User: The target is a bacterial Cache, type 2 protein: MSPRAPEDAKAWVENAKQFYRSAGKRIALAEFTNPTGMFIQGEMYIYALNPKGTMLAHGVNEKYVGEEFIDLMDSDGKKFIKEIIDTANAKGAGWVEYKWYHPVTKEWLPKIAYFEKVDDLIIVSAVYKN

The starting antibody Fv, numbered sequentially along each chain, is: VH: QVQLVQSGAEVKKPGASVKVSCKAFGYTSTNHKIHWVRQAPGQGLEWVGWINPYTGYTNYAQKFQGRVTMTRDTSISTAYMELSRLRSDDTAVYYCARSSSSTLAFGIWGQGTMVTVSS VL: DIQMTQSPSSVSASVGDRVTIACRASESLGNFLNWYQQRPGKAPQLLIYAVSSLESGVPSRFSGSGSGTDFTLTINSLQPEDFATYYCQQGIGEIDTFGGGTKLEIK

Predicted complex (target, then binder):
Amino acid sequence: MSPRAPEDAKAWVENAKQFYRSAGKRIALAEFTNPTGMFIQGEMYIYALNPKGTMLAHGVNEKYVGEEFIDLMDSDGKKFIKEIIDTANAKGAGWVEYKWYHPVTKEWLPKIAYFEKVDDLIIVSAVYKN
Amino acid sequence: QVQLVQSGAEVKKPGASVKVSCKAFGYTSTNHKIHWVRQAPGQGLEWVGWINPYTGYTNYAQKFQGRVTMTRDTSISTAYMELSRLRSDDTAVYYCARSSSSTLAFGIWGQGTMVTVSS
Amino acid sequence: DIQMTQSPSSVSASVGDRVTIACRASESLGNFLNWYQQRPGKAPQLLIYAVSSLESGVPSRFSGSGSGTDFTLTINSLQPEDFATYYCQQGIGEIDTFGGGTKLEIK
């Protein structure tokens, strides 16, 4: 099965949500941030935000954790974190497209992300579009 | 006013260690990484590493692995860089700088700390 | 590691001249390329972020352009205070890196 289907990102968020519910916030955020942890699968990882756009966990780059990203732009100038936060606060869940660095190809490629607000946490995962 | 204030100049002998402090004012220090950048006399800027004060995680340039340790004390909004086994080519001005989370640019710099290593 | 190459390493120019400074990255940076000015004896100061956005208080004679791996800083109509060293920088890689610097000297 291709890992590039948008529903794979949604399933990954569901897995992360279930883990968060069972293990609690502190343990879940640590595991989401673990670069060799259970929430890394090929190019899929988890990142988590608070409602103001602070990165609380990031599966591939822990240097982002603790920083405010509401104004972060992709390579086309899209404020995709702001879109995630606004939509999650208004609707609870949604989808966003943005470009991001692909570590294997070393190019800035389109991604489609699913996100869902759970308590005061916004959980996100994405796949690269073909 | 947002600023970073560093400890004063240091003169050290080869083989010693130096610890430079960087105190943050005017913002929540755990919200931003602190980077350390040095500049030898007449030379360019050389990135040493960063500390994330929220997590305590660090990342160092390969050149400094095993000789540099970055720490922080969040209760006083202060980051530290300690460089050990000093040698004469460690003579430089050491800057701390705060990165922007949206651009990853260093928008706020400390005034610099001169570290001189001489016998 | 993302390597950053600046050229030229130095340039001599007169007040009123137009100068361009190049920065090349070993990998695509998206828009995460920043420029700094360092006057003699001073800490560096952020000049341009995200390739082309001027930091607050930076005169409009400064501009940045480029994409991918190739970037340019342009200074139009040089002023006496512009004689400084200029550095490009990226922070999107695992480690941060600077270009080697370009010293702009009065002719």
């Amino acid at each position: 099965m291709s890992p590039r289907a948008p529903e794979d990102a949604k399933a990954w968020v569901e897995n992360a949500k279930q883990f968060y519910r069972s293990a609690g916030k502190r343990i879940a955020l640590a595991e989401f941030t673990n670069p060799t942890g259970m929430f890394i699968q090929g190019e899929m990882y988890i990142y988590a935000l608070n409602p103001k756009g602070t990165m609380l966990a990031h599966g591939v780059n822990e240097k982002y954790v603790g920083e405010e990203f509401i104004d972060l732009m992709d390579s086309d100038g899209k404020k995709f974190i702001k879109e995630i936060i606004d939509t999650a606060n208004a609707k609870g869940a949604g989808w966003v497209e943005y470009k991001w660095y692909h570590p294997v190809t070393k190019e800035w490629l389109p991604k489609i992300a699913y996100f869902e607000k759970v308590d005061d946490l916004i959980i996100v995962s994405a796949v690269y579009k073909n | 006013q947002v600023q970073l204030v560093q400890s004063g100049a240091e003169v050290k002998k080869p083989g010693a260690s130096v610890k430079v402090s960087c105190k943050a004012f005017g913002y929540t220090s755990t919200n931003h990484k602190i980077h350390w950048v040095r500049q030898a006399p007449g030379q360019g800027l050389e990135w040493v590493g960063w500390i994330n004060p929220y997590t305590g995680y660090t990342n160092y340039a390969q050149k400094f692995q095993g000789r540099v340790t970055m720490t922080r004390d969040t209760s006083i909004s202060t980051a530290y860089m300690e460089l050990s086994r000093l040698r004469s080519d460690d003579t430089a001005v050491y800057y701390c700088a705060r990165s922007s989370s949206s651009t990853l640019a260093f928008g706020i710099w400390g005034q610099g700390t001169m570290v001189t290593v001489s016998s | 590691d993302i390597q950053m190459t600046q050229s030229p390493s130095s340039v001599s120019a007169s007040v009123g001249d137009r100068v361009t400074i190049a920065c090349r990255a070993s990998e695509s940076l998206g828009n995460f390329l920043n420029w700094y000015q360092q006057r003699p004896g001073k800490a560096p100061q952020l000049l341009i972020y995200a390739v082309s956005s001027l930091e607050s208080g930076v005169p409009s004679r400064f501009s940045g352009s480029g994409s991918g791996t190739d970037f340019t800083l342009t200074i139009n109509s040089l002023q006496p205070e512009d004689f400084a060293t200029y550095y490009c920088q990226q922070g999107i890689g695992e480690i941060d890196t600077f270009g080697g610097g370009t010293k702009l000297e009065i002719k």

Expert: Every structure and every verdict on binding here comes from prediction, not measurement.

User: What happens to binding in the light L29Q variant?

Expert: It likely goes down. Light L29 only grazes target W108, yet with glutamine there the binder has no reliably modelled placement. So small a contact hardly explains the loss; the leucine may instead support the shape of its loop, CDR-L1. The starting design remains the running best.

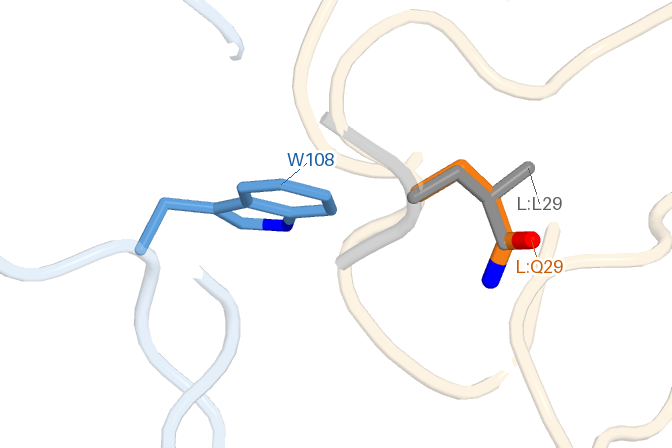
Light L29Q beside target W108, with the old side chain gray, the new one orange and target residues blue. Throughout, dashed lines are the polar contacts of just the one model drawn; the description keeps to bonds found in a majority of the models.

User: Would the binder bind better or worse after light E94K?

Expert: Better, by prediction. Light E94, in CDR-L3, brushes target N61 and K63, while the lysine has no settled partner. Elsewhere, heavy Y57 moves from target E62 to V65, and heavy S101 leaves target F69. These contacts do not clearly explain the gain, though reversing the charge may suit a target patch with several acidic residues. Light E94K joins the running best.

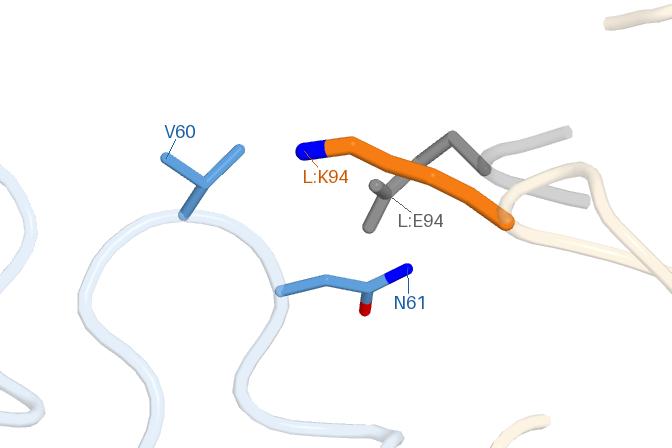
Light E94K with target V60 and N61.

User: Weaker or stronger: the binder with light G30N?

Expert: Neither, as modelled. The glycine in CDR-L1 scarcely reaches target W108, whereas asparagine rests against it, and light S28 gains a hydrogen bond to the same tryptophan. However, light N31 loses its packing against target S75, so the changes may cancel. The replacement is not carried forward.

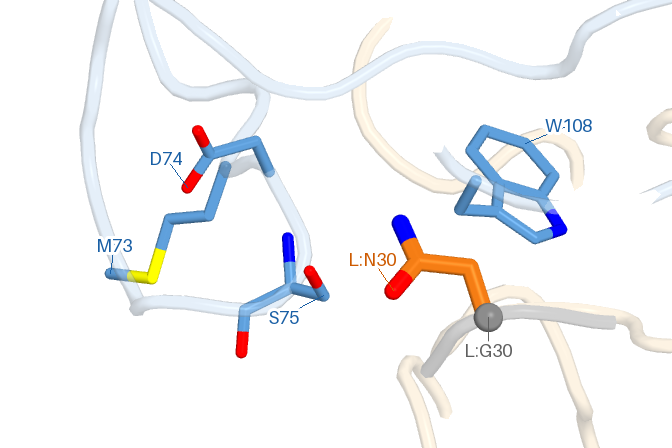
Light G30N with target M73, D74, S75 and W108.

User: True or false: light N31F together with light I92G makes this a weaker binder.

Expert: False, it is predicted to become much stronger. In CDR-L1, light N31 lies against target S75, while phenylalanine reaches target M73 and G77, a plausible seat for a nonpolar ring. In CDR-L3, light I92 packs against target Y64, W100 and W108; glycine gives that up and forms a backbone hydrogen bond to target Y64.

The binder also shifts. Heavy K33 now leans on target K63 and hydrogen bonds to the backbones of target K63 and V65, while heavy Y57 leaves target V65. This variant alone cannot divide the credit, and both replacements enter the running best.

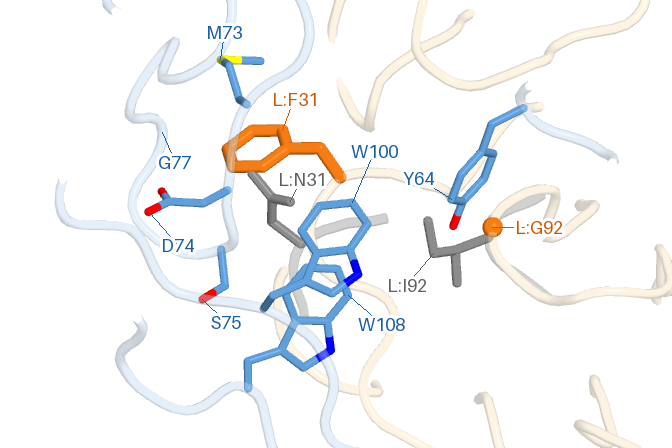
Light N31F and I92G with target Y64, M73, D74, S75, G77, W100 and W108.

User: How does light G92I look for binding?

Expert: Poor; predicted binding deteriorates sharply. Restoring isoleucine recovers packing against target W100 and W108 but costs the backbone hydrogen bond to target Y64. Since light F31 is still present, the glycine matters in its own right, probably by letting the loop backbone approach the target closely. The running best keeps light G92.

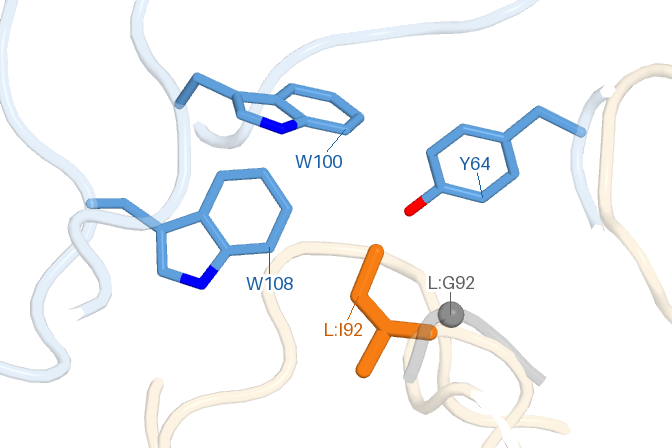
Light G92I with target Y64, W100 and W108.

User: If heavy K33W and heavy L104Y were made, would you call the result a stronger or weaker binder?

Expert: Much weaker, by prediction. Heavy K33, in CDR-H1, has a salt bridge to target E67 besides its hydrogen bonds to the target backbone. Heavy L104, in CDR-H3, nestles among target K63, Y64, E67 and F69. The variant yields no trustworthy arrangement, so its new contacts are unknown. Two large aromatic rings may overcrowd this area, but neither can be blamed alone, and neither is kept.

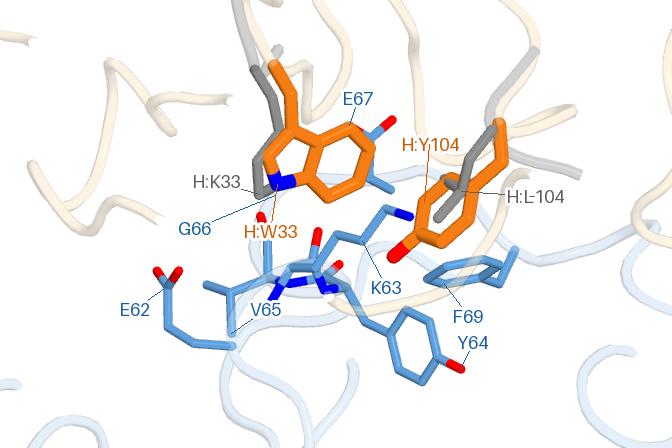
Heavy K33W and L104Y laid onto the earlier design's pose, with target E62, K63, Y64, V65, G66, E67 and F69.

User: What happens to binding in the light F31N variant?

Expert: It likely goes down a long way. The ring's contacts with target M73 and G77 give way to asparagine against target S75, and the binder repositions. Heavy K33 loses its hydrogen bond to the target V65 backbone, heavy S102 comes off target L72, and heavy L104 comes off target K63. Heavy Y57 gains packing against target V65 and heavy S102 a backbone hydrogen bond with target M73, apparently without compensating. So light F31 also matters individually, perhaps by anchoring the orientation of the whole Fv, and it stays.

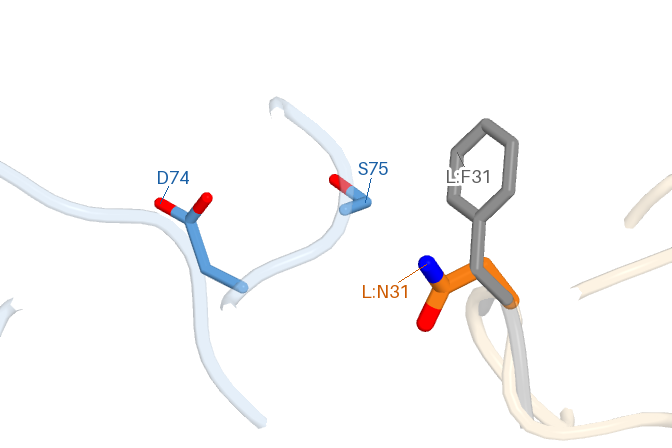
Light F31N with target D74 and S75, the old binder laid onto the new pose.

User: Would the binder bind better or worse after light L29I?

Expert: Far worse, the prediction suggests. Leucine and isoleucine both just skim target W108, and the only other change is added packing of light E27 against target Y101, so the contacts do not explain it. Together with light L29Q, this suggests that CDR-L1 depends on leucine's particular shape as well as its nonpolar character. Light L29 stays.

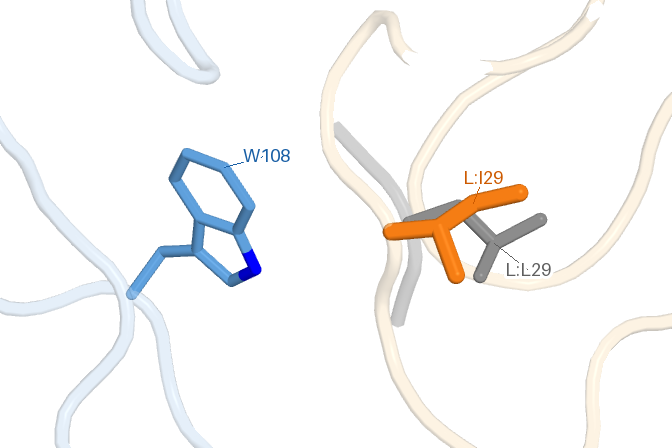
Light L29I with target W108.

User: Weaker or stronger: the binder with heavy Y57K?

Expert: Neither; expected binding is similar. Heavy Y57, in CDR-H2, lies against target E62, and lysine forms a salt bridge with that same residue. The charge pair may be worth about as much as the packing it replaces, since charged groups give up favorable contact with water in order to pair. The running best keeps the tyrosine.

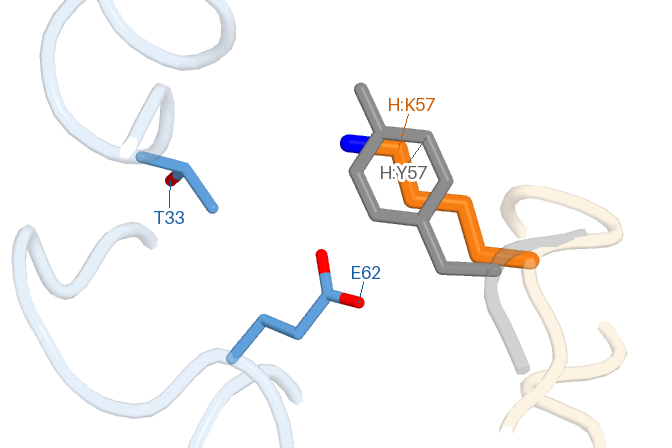
Heavy Y57K with target T33 and E62.

User: True or false: light F31D with light G93E makes this a weaker binder.

Expert: True, it is predicted to become far weaker. In the running best, light F31 covers target M73 and G77, and the backbone of light G93, in CDR-L3, hydrogen bonds to target K63. The variant cannot be placed with confidence. Aspartate may be a poor substitute for a ring near target M73 and acidic D74, and glutamate may crowd a tight loop, but their effects cannot be separated here. Both are left out.

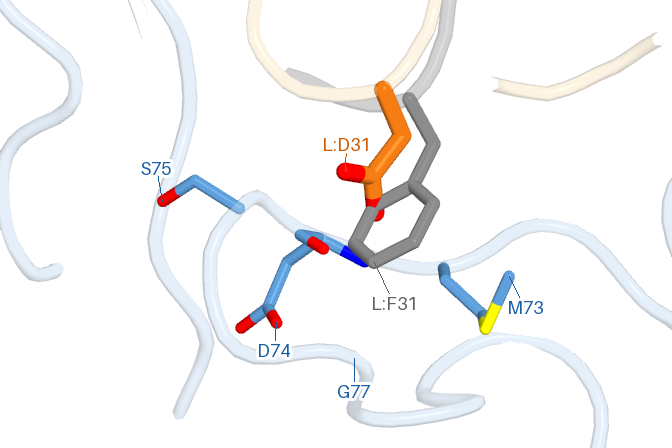
Light F31D, with the variant laid onto the earlier design's pose, beside target M73, D74, S75 and G77.

User: How does light D96S look for binding?

Expert: Poor, with a large predicted loss. Light D96, in CDR-L3, forms a salt bridge with target K63, and with serine no dependable complex emerges. A short, neutral side chain presumably leaves that lysine without its countercharge. The aspartate is retained.

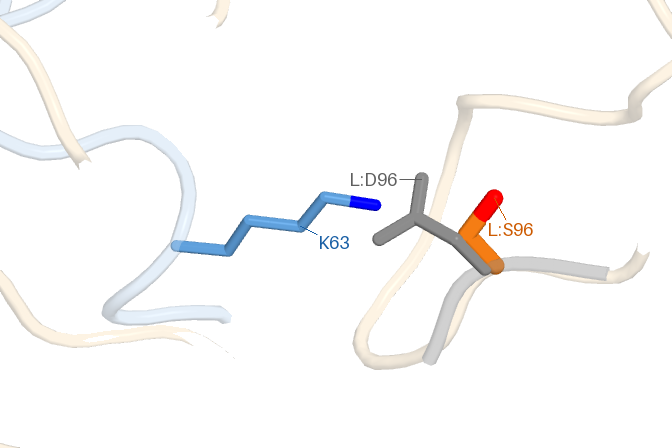
Light D96S laid onto the earlier design's pose, with target K63.

User: If heavy K33G were made, would you call the result a stronger or weaker binder?

Expert: Stronger, as computed. The lysine's salt bridge to target E67, its packing against target K63 and its hydrogen bonds to the target K63 and V65 backbones all go. In their place, the backbone of heavy G33 hydrogen bonds to target E67, heavy H32 bonds to it too, and heavy Y57 gains contact with target T33. Removing the long side chain may let target E67 settle closer against CDR-H1. Heavy K33G joins the running best.

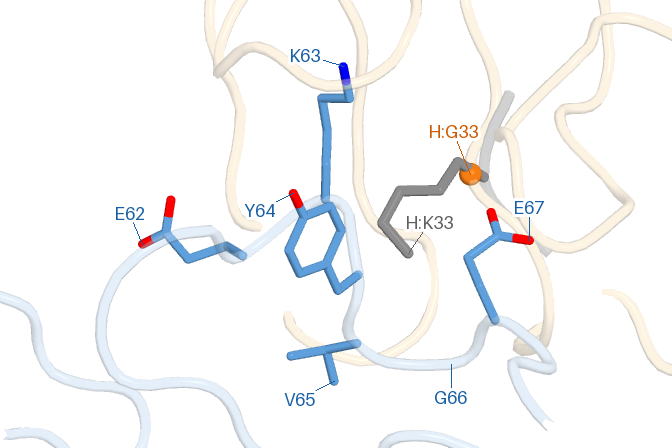
Heavy K33G with target E62, K63, Y64, V65, G66 and E67.

User: What happens to binding in the light G91S variant?

Expert: It likely stays put, going by the prediction. Serine at this CDR-L3 position preserves glycine's backbone hydrogen bond to target K63. Neighboring light G92 loses its bond to target Y64 at no evident cost, which suggests that this bond alone does not explain why glycine outperforms isoleucine there. The running best keeps light G91.

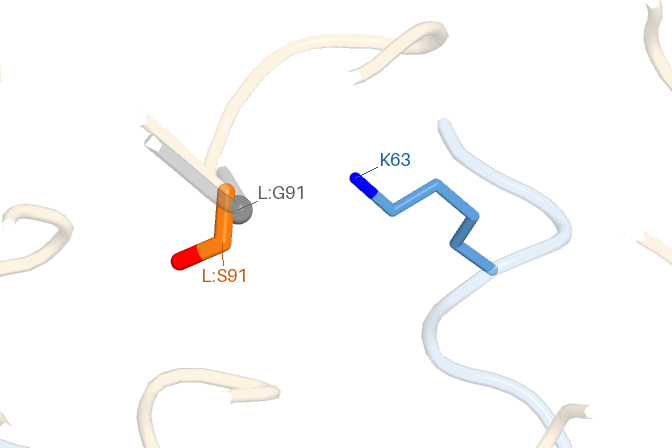
Light G91S with target K63.

User: Would the binder bind better or worse after light G91E?

Expert: Much worse, by prediction. Light G91 offers its backbone to target K63, and although glutamate might seem a natural partner for that lysine, the variant has no convincing bound arrangement. Since serine is tolerated, the likely trouble is glutamate's greater size, or its charge near light D96. The replacement is dropped.

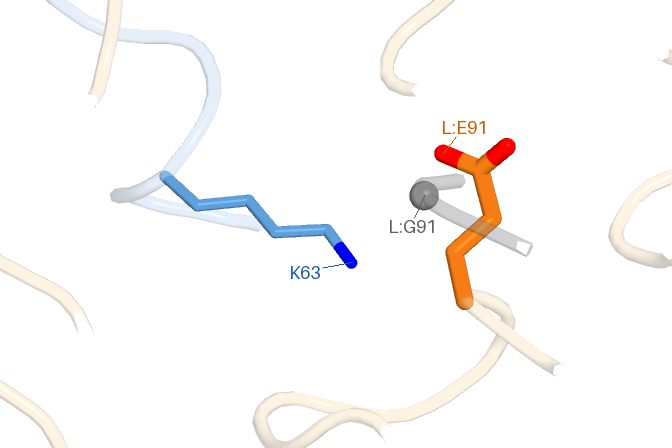
Light G91E with target K63.

User: Which design comes out best overall?

Expert: The one carrying light N31F, light I92G, light E94K and heavy K33G, which is predicted to bind far better than the start and has a confidently modelled interface.

Its sequence is: VH: QVQLVQSGAEVKKPGASVKVSCKAFGYTSTNHGIHWVRQAPGQGLEWVGWINPYTGYTNYAQKFQGRVTMTRDTSISTAYMELSRLRSDDTAVYYCARSSSSTLAFGIWGQGTMVTVSS VL: DIQMTQSPSSVSASVGDRVTIACRASESLGFFLNWYQQRPGKAPQLLIYAVSSLESGVPSRFSGSGSGTDFTLTINSLQPEDFATYYCQQGGGKIDTFGGGTKLEIK

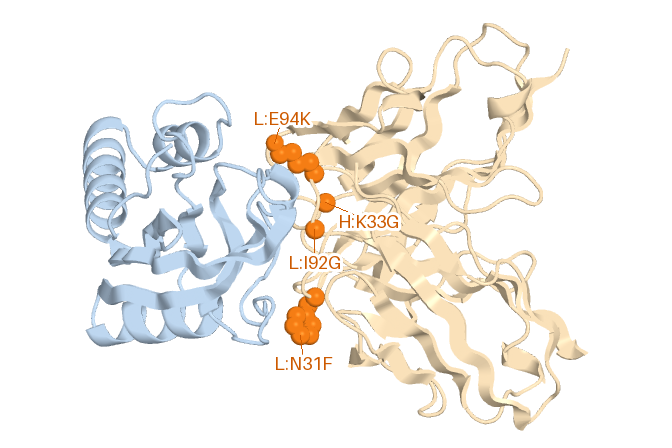
The whole final complex, with the target pale blue, the binder pale orange and side chains that differ from the start as orange spheres.

User: What does this target want from a binder?

Expert: The predictions favor a compact CDR-L3 around target K63, with light D96 supplying a negative charge and light G91 and G93 supplying backbone hydrogen bonds. Light position 92 does better as glycine, whose backbone bonds to target N61 and Y64 in the final design, and light position 91 accepts glycine or serine. At light position 94, lysine is favored over glutamate and ends up against target V60.

In CDR-L1, they favor an aromatic ring at light position 31, lying along target M73, D74, S75 and G77, and leucine at light position 29. Light F32 packs against target L72, W100 and W108, and light E27 pairs with target K106, though neither is varied.

On the heavy chain, they favor glycine over lysine at position 33, with heavy H32, G33 and S99 all hydrogen bonding to target E67. Heavy L104 provides nonpolar packing nearby, though it is never changed alone, and heavy position 57 accepts tyrosine or lysine.

They disfavor removing the light F31 ring or the light D96 charge, replacing light L29 even with isoleucine, and putting glutamate at light position 91 or isoleucine at 92. The aromatic pair at heavy positions 33 and 104 and the acidic pair at light positions 31 and 93 are also best avoided.